# Reading a minibinder interface against a bacterial antibiotic biosynthesis monooxygenase

Target monooxygenase: MTSETPTGAVAVARLWRGRTRRDRADAYETYLYDEGVAELGRRALGVQMLRREAGDETEFVVMSFWESVAAMSRFAGADPTRIRHLDRDAEYLIGLPDAVEVFEVKSSSLPGAFLRQRG

Starting minibinder, 77 residues: NLNRILVLDPERRRRFERMLESAQRKLAEVPEGSPKAEVLKMVIYLLKWMLERGKGTVADQAAIYEWLEEYNIELDQ

Predicted starting complex, target first:
Amino acid sequence: MTSETPTGAVAVARLWRGRTRRDRADAYETYLYDEGVAELGRRALGVQMLRREAGDETEFVVMSFWESVAAMSRFAGADPTRIRHLDRDAEYLIGLPDAVEVFEVKSSSLPGAFLRQRG
Amino acid sequence: NLNRILVLDPERRRRFERMLESAQRKLAEVPEGSPKAEVLKMVIYLLKWMLERGKGTVADQAAIYEWLEEYNIELDQ
């Protein structure tokens, strides 16, 4: 018996990781949101930008959620793991990541459909 | 309804396997970077995704056929 995914359900997640020096992190956070995450939030079912400090570095994670692989592929193109770097990523990031990770979403219990941030 | 799960029963699995093999052969026959090559890569990725998991969504299957039709690509099924 196959569980049926409800309308608007999440099927796929994309995970992007990036690291900056700690003293550049606040500037990068604003840049990443303004030039990347805001638009991604208009395309995906939901987006989360996460941050943690690790010594002299700051790690950012951007998770985006999609209703189907097809929907994600329309956004990401022929190779949905490929990263389209923002113009200034090389100025901030320690080692440009080569690819995002793609995951099948097996379950989700986040209330309010991805806890959107006001802004 | 388009987000409904599409389970790959044995007949549908065999059809997708033939489509995958056909798409890979055609990809080798078209110019790299061409519109057909890009669409074939999207189709190949999605077929592999579904075959590996034994399922996809109705929207995923529909997208494959829509892309193939739009670019006038015929695959073995």
């Amino acid at each position: 018996m196959t569980s049926e995914t409800p309308t608007g359900a999440v099927a796929v997640a994309r995970l992007w990781r990036g690291r900056t020096r700690r003293d550049r992190a606040d500037a990068y956070e604003t840049y990443l949101y303004d030039e990347g995450v805001a638009e991604l939030g208009r395309r995906a079912l939901g987006v989360q930008m996460l941050r943690r400090e690790a010594g002299d570095e700051t790690e950012f994670v951007v998770m985006s959620f999609w209703e189907s692989v097809a929907a994600m592929s329309r956004f990401a193109g022929a190779d949905p793991t490929r990263i389209r770097h923002l113009d200034r990523d090389a100025e901030y990031l320690i080692g440009l990541p080569d690819a995002v990770e793609v995951f099948e979403v097996k379950s989700s219990s986040l209330p309010g459909a991805f806890l959107r941030q006001r802004g | 309804n388009l987000n409904r799960i599409l389970v790959l029963d044995p007949e549908r699995r065999r059809r997708f396997e033939r489509m995958l093999e056909s798409a890979q052969r055609k990809l080798a026959e078209v110019p790299e970077g061409s519109p057909k090559a890009e669409v074939l890569k999207m189709v190949i990725y999605l077929l592999k995704w579904m075959l590996e998991r034994g399922k996809g969504t109705v929207a995923d299957q529909a997208a494959i056929y829509e892309w193939l039709e739009e670019y006038n690509i015929e695959l073995d099924q």

The target site centers on a helix bearing Val69, Ala70, Met72, Ser73 and Arg74. Loops contribute Ser68, Ala78, Pro80 and Lys106, while strands supply Val12, Val102, Phe103 and Glu104. The binder meets it mainly through its second and third helices.

All structures and mutation effects here are inferred from computer predictions, with nothing measured. Each candidate is compared with the parent sequence, the best design so far, and its mutations carry forward only where stated.

## Helix 2 and the N-terminus

The first candidate changes Ile5 to Arg and Leu46 to Ala. Ile5 has no steady partner, while Leu46 rests against target Val69 and Ala70. The predicted effect is negative, and the binder cannot be placed reliably. Alanine probably leaves a hydrophobic gap, though Arg5 may contribute.

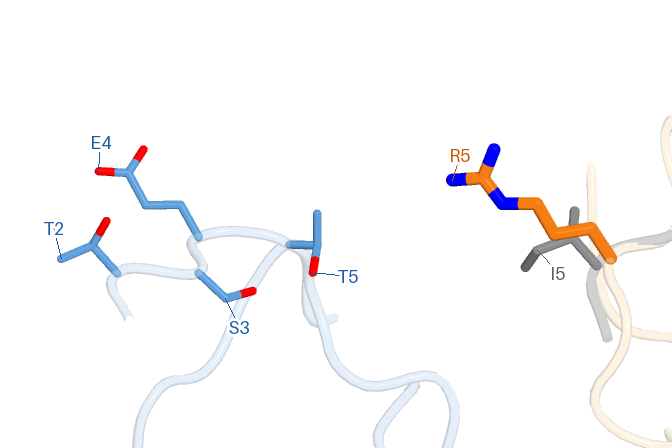
Ile5 to Arg with target residues Thr2 through Thr5; close-ups show old side chains in gray, new ones in orange and the target in blue. These views use one predicted model apiece and draw its polar contacts as dashes; a bond that most other predictions lack is treated as absent in the text.

Next, Asn1 to Gln, outside the interface, accompanies Tyr45 to Trp, whose original ring touches target Val69 and Pro80. This candidate is predicted to bind worse. Its docking is uncertain, perhaps because the larger indole fits poorly there.

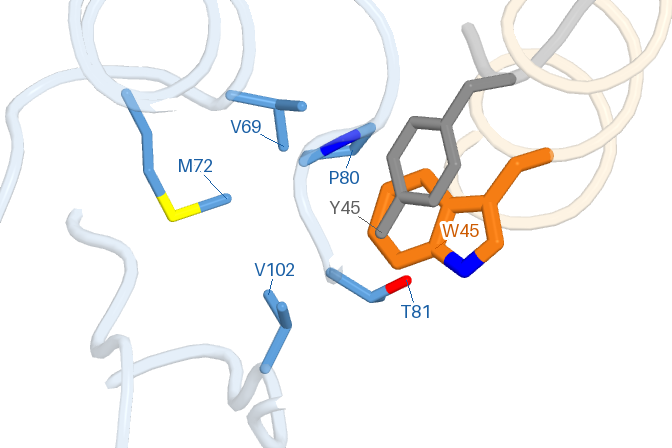
Tyr45 to Trp with target Val69, Met72 and Pro80.

Asn1 to Gln returns with Trp49 to Met and Arg53 to Lys. Trp49 spans target Val12, Val69, Val102 and Glu104, and Arg53 forms a salt bridge with that glutamate. The modelled interface deteriorates sharply, leaving no dependable arrangement. Methionine plausibly cannot replace a broad ring linking the target's helix and strands, but the mutations are not separated.

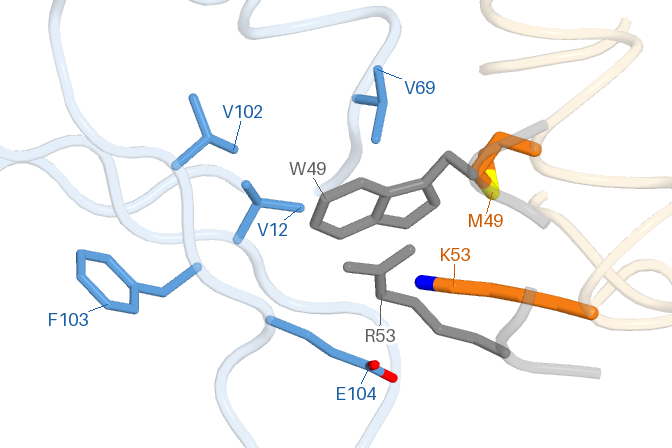
Trp49 to Met and Arg53 to Lys with target Val12, Val69, Val102 and Glu104.

Glu38, which lies against target Ala78, mutates alone to Phe. The result is expected to be a much weaker binder. No trustworthy placement emerges; a rigid ring may be too bulky beside this loop.

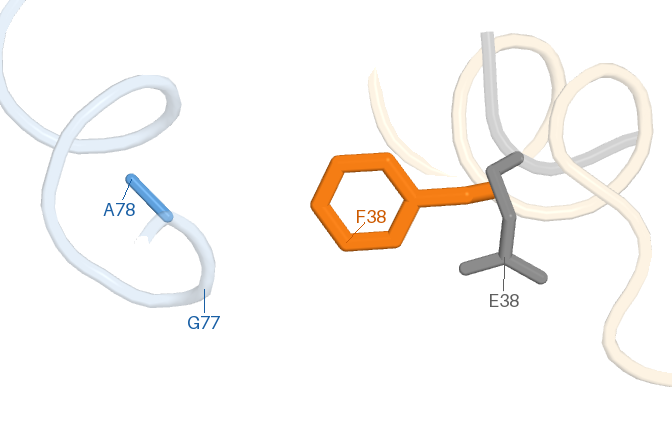
Glu38 to Phe with target Gly77 and Ala78.

Arg4 to Asn alters a binder loop residue with no consistent target contact. Predicted binding is essentially unchanged. Asparagine finds no partner either, which likely explains the indifference.

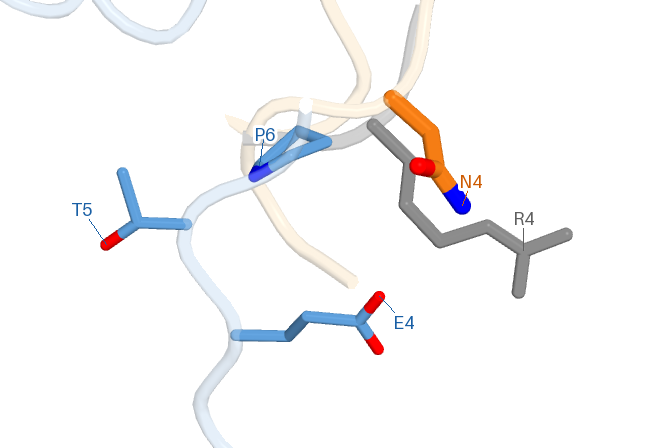
Arg4 to Asn with target Glu4, Thr5 and Pro6.

## Around target Val69 and Ala70

Asp60 in binder helix 3 hydrogen-bonds to the backbone of target Val69 and Ala70. Mutating Asp60 to Asn is computed to be highly unfavorable, and the complex becomes ill-defined. Backbone NH groups exposed at the start of a helix suit a carboxylate, so a neutral amide may be a poor substitute despite its similar shape.

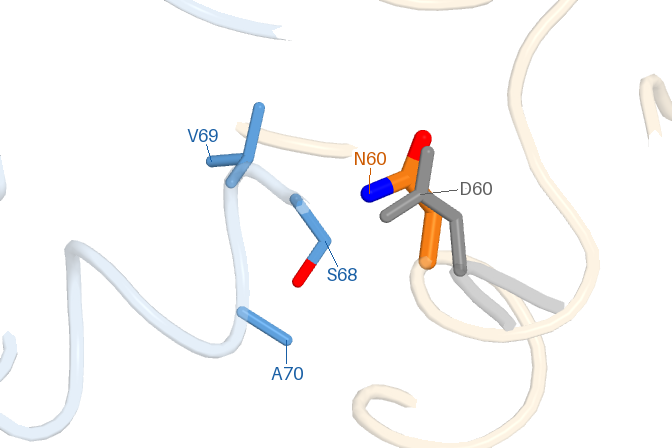
Asp60 to Asn with target Ser68, Val69 and Ala70.

Another candidate combines Glu38 to Leu, Leu46 to Tyr and Asp60 to Thr. The first position touches target Ala78, and the others meet Val69 and Ala70. The predicted effect is strongly negative. Without a reliable structure, crowding at position 46 and loss of the Asp60 carboxylate are only plausible causes.

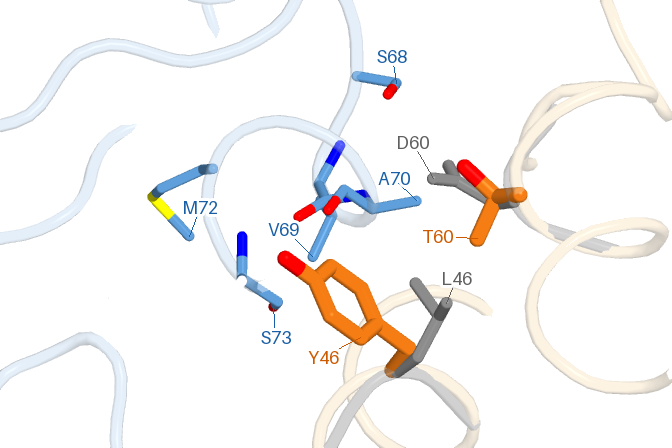
Leu46 to Tyr and Asp60 to Thr, overlaid on the parent's pose, with target Val69, Ala70 and Ser73.

Arg4 to Val and Ile5 to Leu, both at noncontacting positions, join Asp60 to Glu at the backbone-binding site. This candidate is predicted to bind far worse and has no settled orientation. Glutamate keeps the charge but adds a methylene, suggesting that reach matters too.

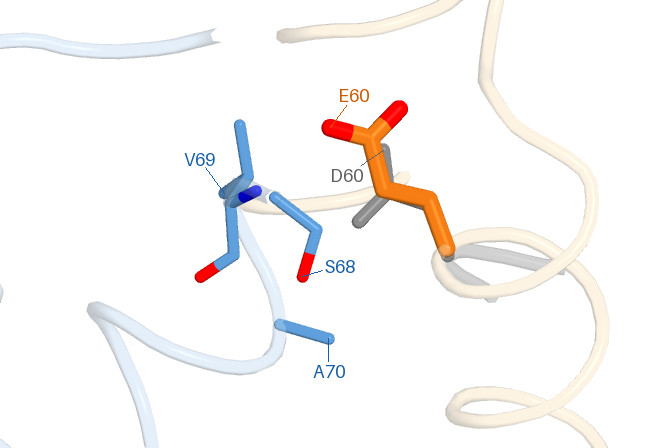
Asp60 to Glu, overlaid on the parent's pose, with target Ser68, Val69 and Ala70.

Leu46 to Ile shifts the branch point of the side chain facing target Val69 and Ala70. The modelled interface improves greatly, and this becomes the parent sequence. Ile46 keeps the same partners, while Asp60 now also nestles against Val69. The beta-branched shape may let the binder seat more snugly.

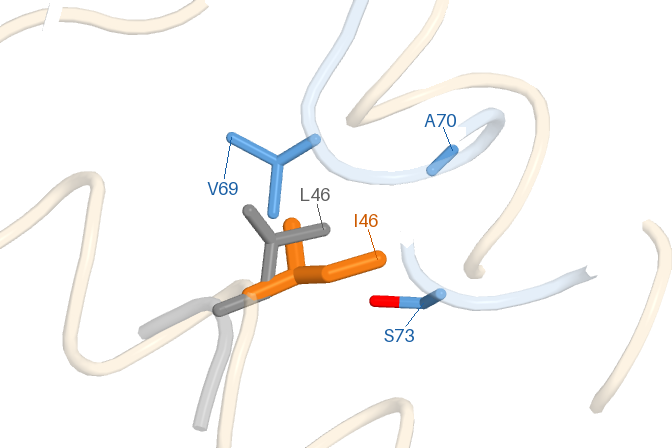
Leu46 to Ile with target Val69, Ala70 and Ser73.

Arg53 to Met and Asp60 to Thr replace the partners of target Glu104 and of the Val69 and Ala70 backbone, respectively. The pair is computed to be very unfavorable, with no credible docking. Removing both charged anchors is the likely reason, though their shares are unknown.

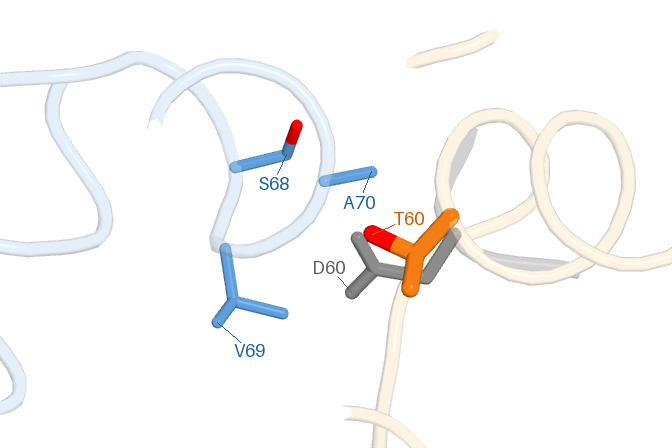
Asp60 to Thr with target Ser68, Val69 and Ala70.

Now come Lys41 to Gly, Tyr45 to Phe and Thr57 to Leu. On the target, Lys41 contacts Ala78, Tyr45 meets Val69 and Pro80, and Thr57 grazes Ser68. The predicted effect is positive, so all three enter the parent sequence. Phe45 adds target Met72, Leu57 settles against Ser68, and Trp49 gains Phe103, while Gly41 hardly reaches Ala78. Broader nonpolar packing may be responsible, but no single mutation can take the credit.

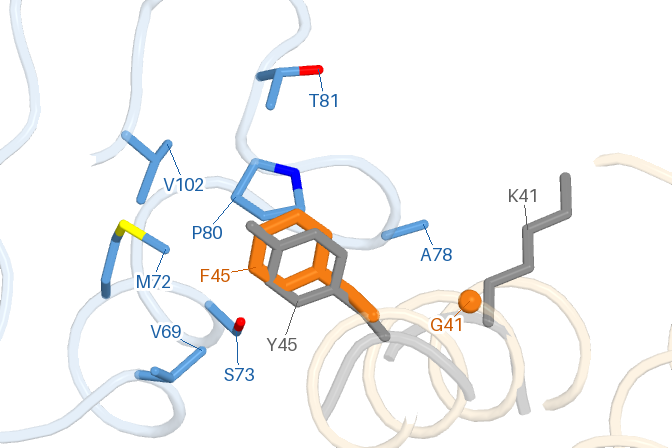
Tyr45 to Phe and Lys41 to Gly with target Val69, Met72, Ala78 and Pro80.

Ile46, against target Val69 and Ala70, next mutates alone to Tyr. A far weaker binder is expected, and its position is unresolved. This spot seems to have room for a compact aliphatic group but not a phenol ring.

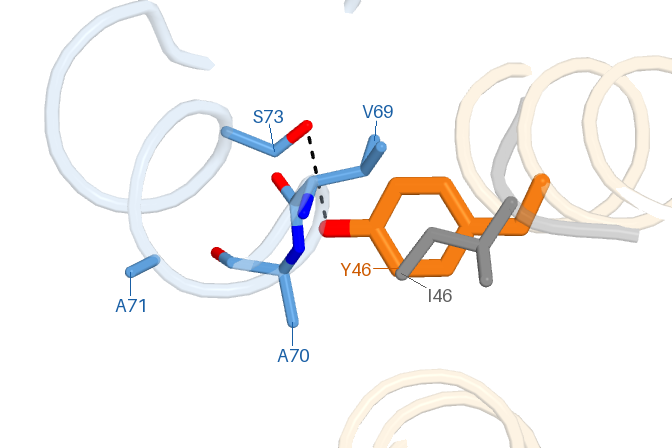
Ile46 to Tyr with target Val69, Ala70 and Ser73.

## The target helix and its flanking strand and loops

Ile5 to His is paired with Lys55 to His. Ile5 lacks a regular contact, whereas Lys55 forms a salt bridge with target Glu104 but sits near the like-charged Lys106. This candidate is predicted to bind better and becomes the parent sequence. His55 lies against Glu104 and hydrogen-bonds to it, while His5 remains unengaged. Reduced repulsion is one possible explanation, although His55 is not tested alone.

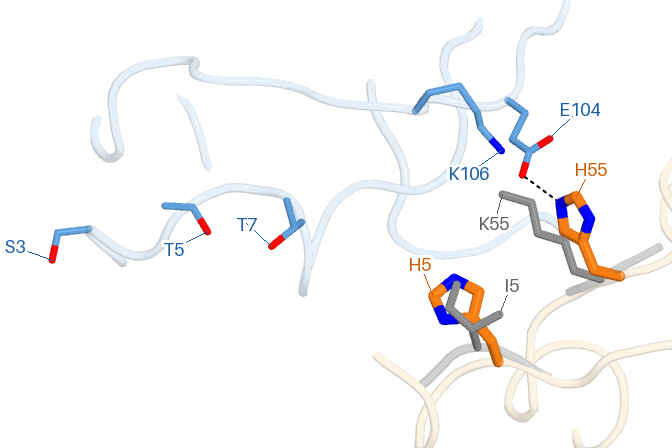
Lys55 to His and Ile5 to His with target Glu104, Lys106 and Thr5.

Gly41 to Val, Asp60 to Gln and Trp67 to Asn arrive together. Gly41 skims target Ala78, Asp60 holds the helix backbone, and binder Trp67 covers target Ala70 and Arg74. The modelled interface deteriorates severely, and new contacts cannot be assigned. Losing both the carboxylate and the aromatic cover could account for that.

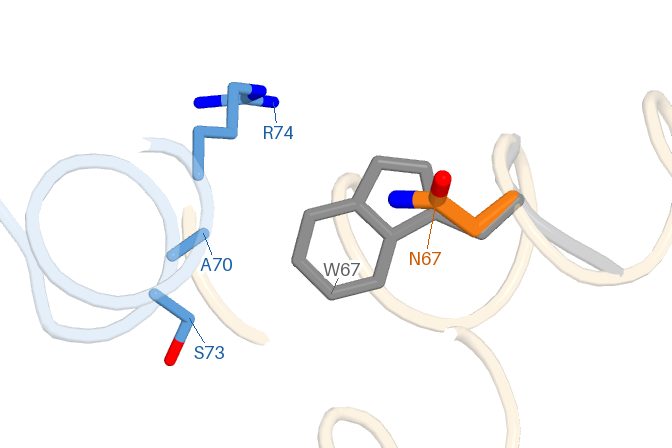
Trp67 to Asn, overlaid on the parent's pose, with target Ala70, Ser73 and Arg74.

Glu38 to Ala and Gly41 to Tyr both face target Ala78. Glu38 by now hydrogen-bonds to its backbone, while Gly41 only brushes it. The combination is computed to be unfavorable. Both new side chains touch Ala78, but the hydrogen bond is gone, and added bulk apparently does not compensate.

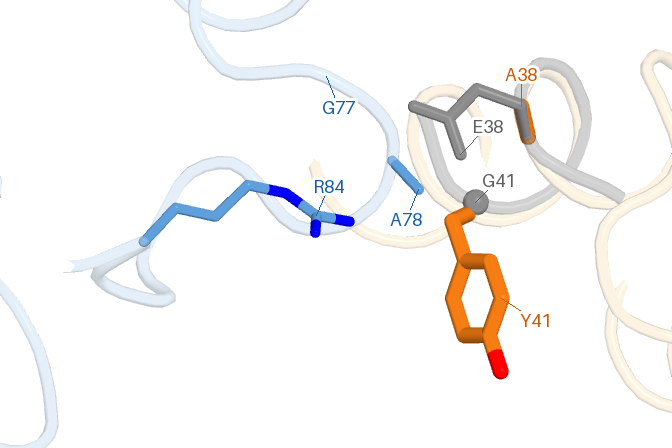
Glu38 to Ala and Gly41 to Tyr with target Gly77, Ala78 and Arg84.

Asn1 to Asp, at the free terminus, accompanies Phe45 to Tyr, where the ring contacts target Val69, Met72 and Pro80. The predicted effect is neutral. Asp1 finds no partner, Tyr45 loses Met72, and Trp49 loses target Phe103, suggesting that those contacts matter little.

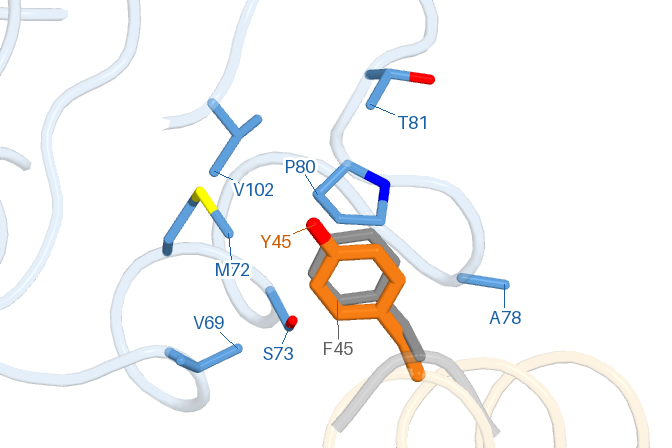
Phe45 to Tyr with target Val69, Met72 and Pro80.

Arg53 to Lys comes with Ala63 to Glu. Arg53 pairs with target Glu104, and Ala63 only just reaches target Ala70 and Arg74. This is expected to be a weaker binder. Glu63 contacts both its neighbors and forms a salt bridge with Arg74, but Lys53 scarcely meets Glu104. The new bridge may not repay the lost one, or Glu63 may carry its own cost.

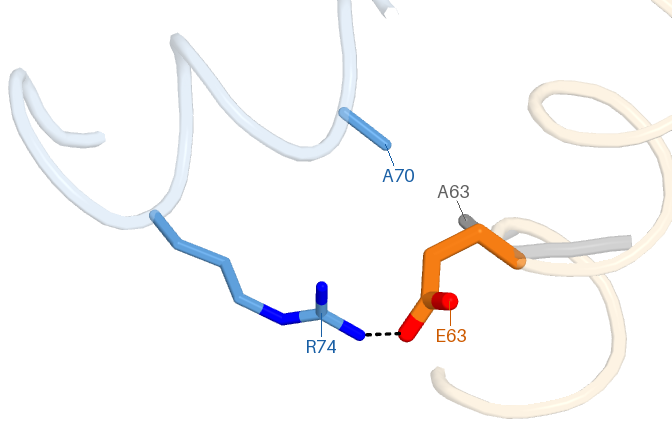
Ala63 to Glu with target Ala70 and Arg74.

Asp60 to Thr now appears alone, at the residue bonded to the backbone of target Val69 and Ala70. The candidate is predicted to bind much worse. Thr60 still touches Val69 but loses the hydrogen bonding, which implies that packing alone is insufficient here.

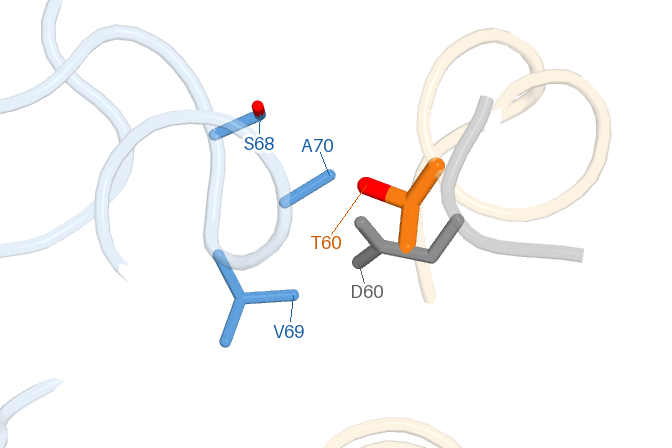
Asp60 to Thr with target Ser68, Val69 and Ala70.

Phe45 to Tyr and His55 to Lys restore two starting residues. Phe45 sits against target Val69, Met72 and Pro80, and His55 bonds to Glu104. Predicted binding stays about level. The target Met72 and Phe103 contacts disappear again, and Lys55 regains both its salt bridge and its proximity to Lys106. This cautions against crediting Phe45 or His55 alone for the earlier gains, which the contacts do not fully explain.

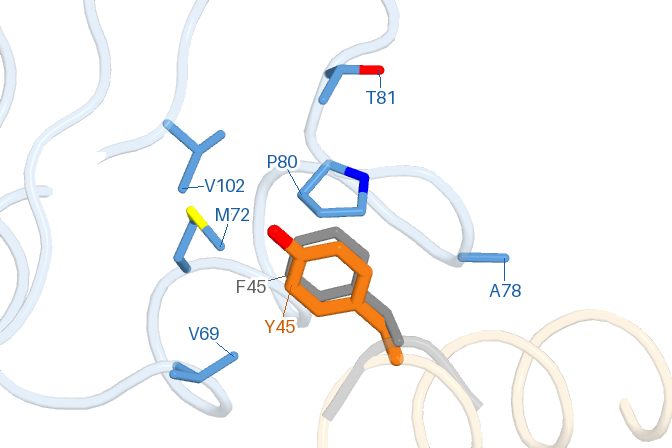
Phe45 to Tyr with target Val69, Met72 and Pro80.

## The whole interface

The best design overall is: NLNRHLVLDPERRRRFERMLESAQRKLAEVPEGSPKAEVLGMVIFILKWMLERGHGLVADQAAIYEWLEEYNIELDQ

It carries Ile5 to His, Lys41 to Gly, Tyr45 to Phe, Leu46 to Ile, Lys55 to His and Thr57 to Leu. Its interface is confidently modelled, and it is predicted to bind far better than the start.

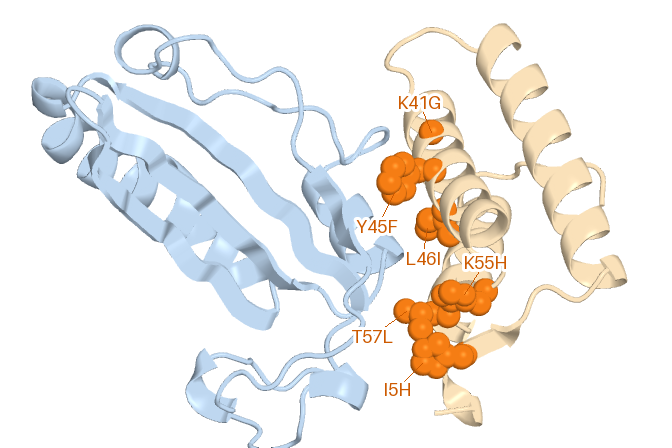
The final complex, with the target in pale blue, the binder in pale orange and side chains that differ from the start as orange spheres.

The predictions most clearly favor aspartate at binder position 60, bonded to the backbone of target Val69 and Ala70, with isoleucine at 46 against the same residues. Beside these, they favor Phe or Tyr at 45. Combined mutations also support keeping Trp49 across the target's hydrophobic strand residues, Trp67 over Ala70 and Arg74, and Arg53 paired with Glu104. At the edges, Glu38 suits the target's Ala78 loop, and either His or Lys appears acceptable at 55. His5, Gly41 and Leu57 are supported only as members of groups.

The predictions argue against replacing Asp60, even with a close relative, and against putting aromatic rings at 38 or 46. Less certainly, they disfavor Ala at 46, Trp at 45, and giving up an established polar contact for extra contact elsewhere.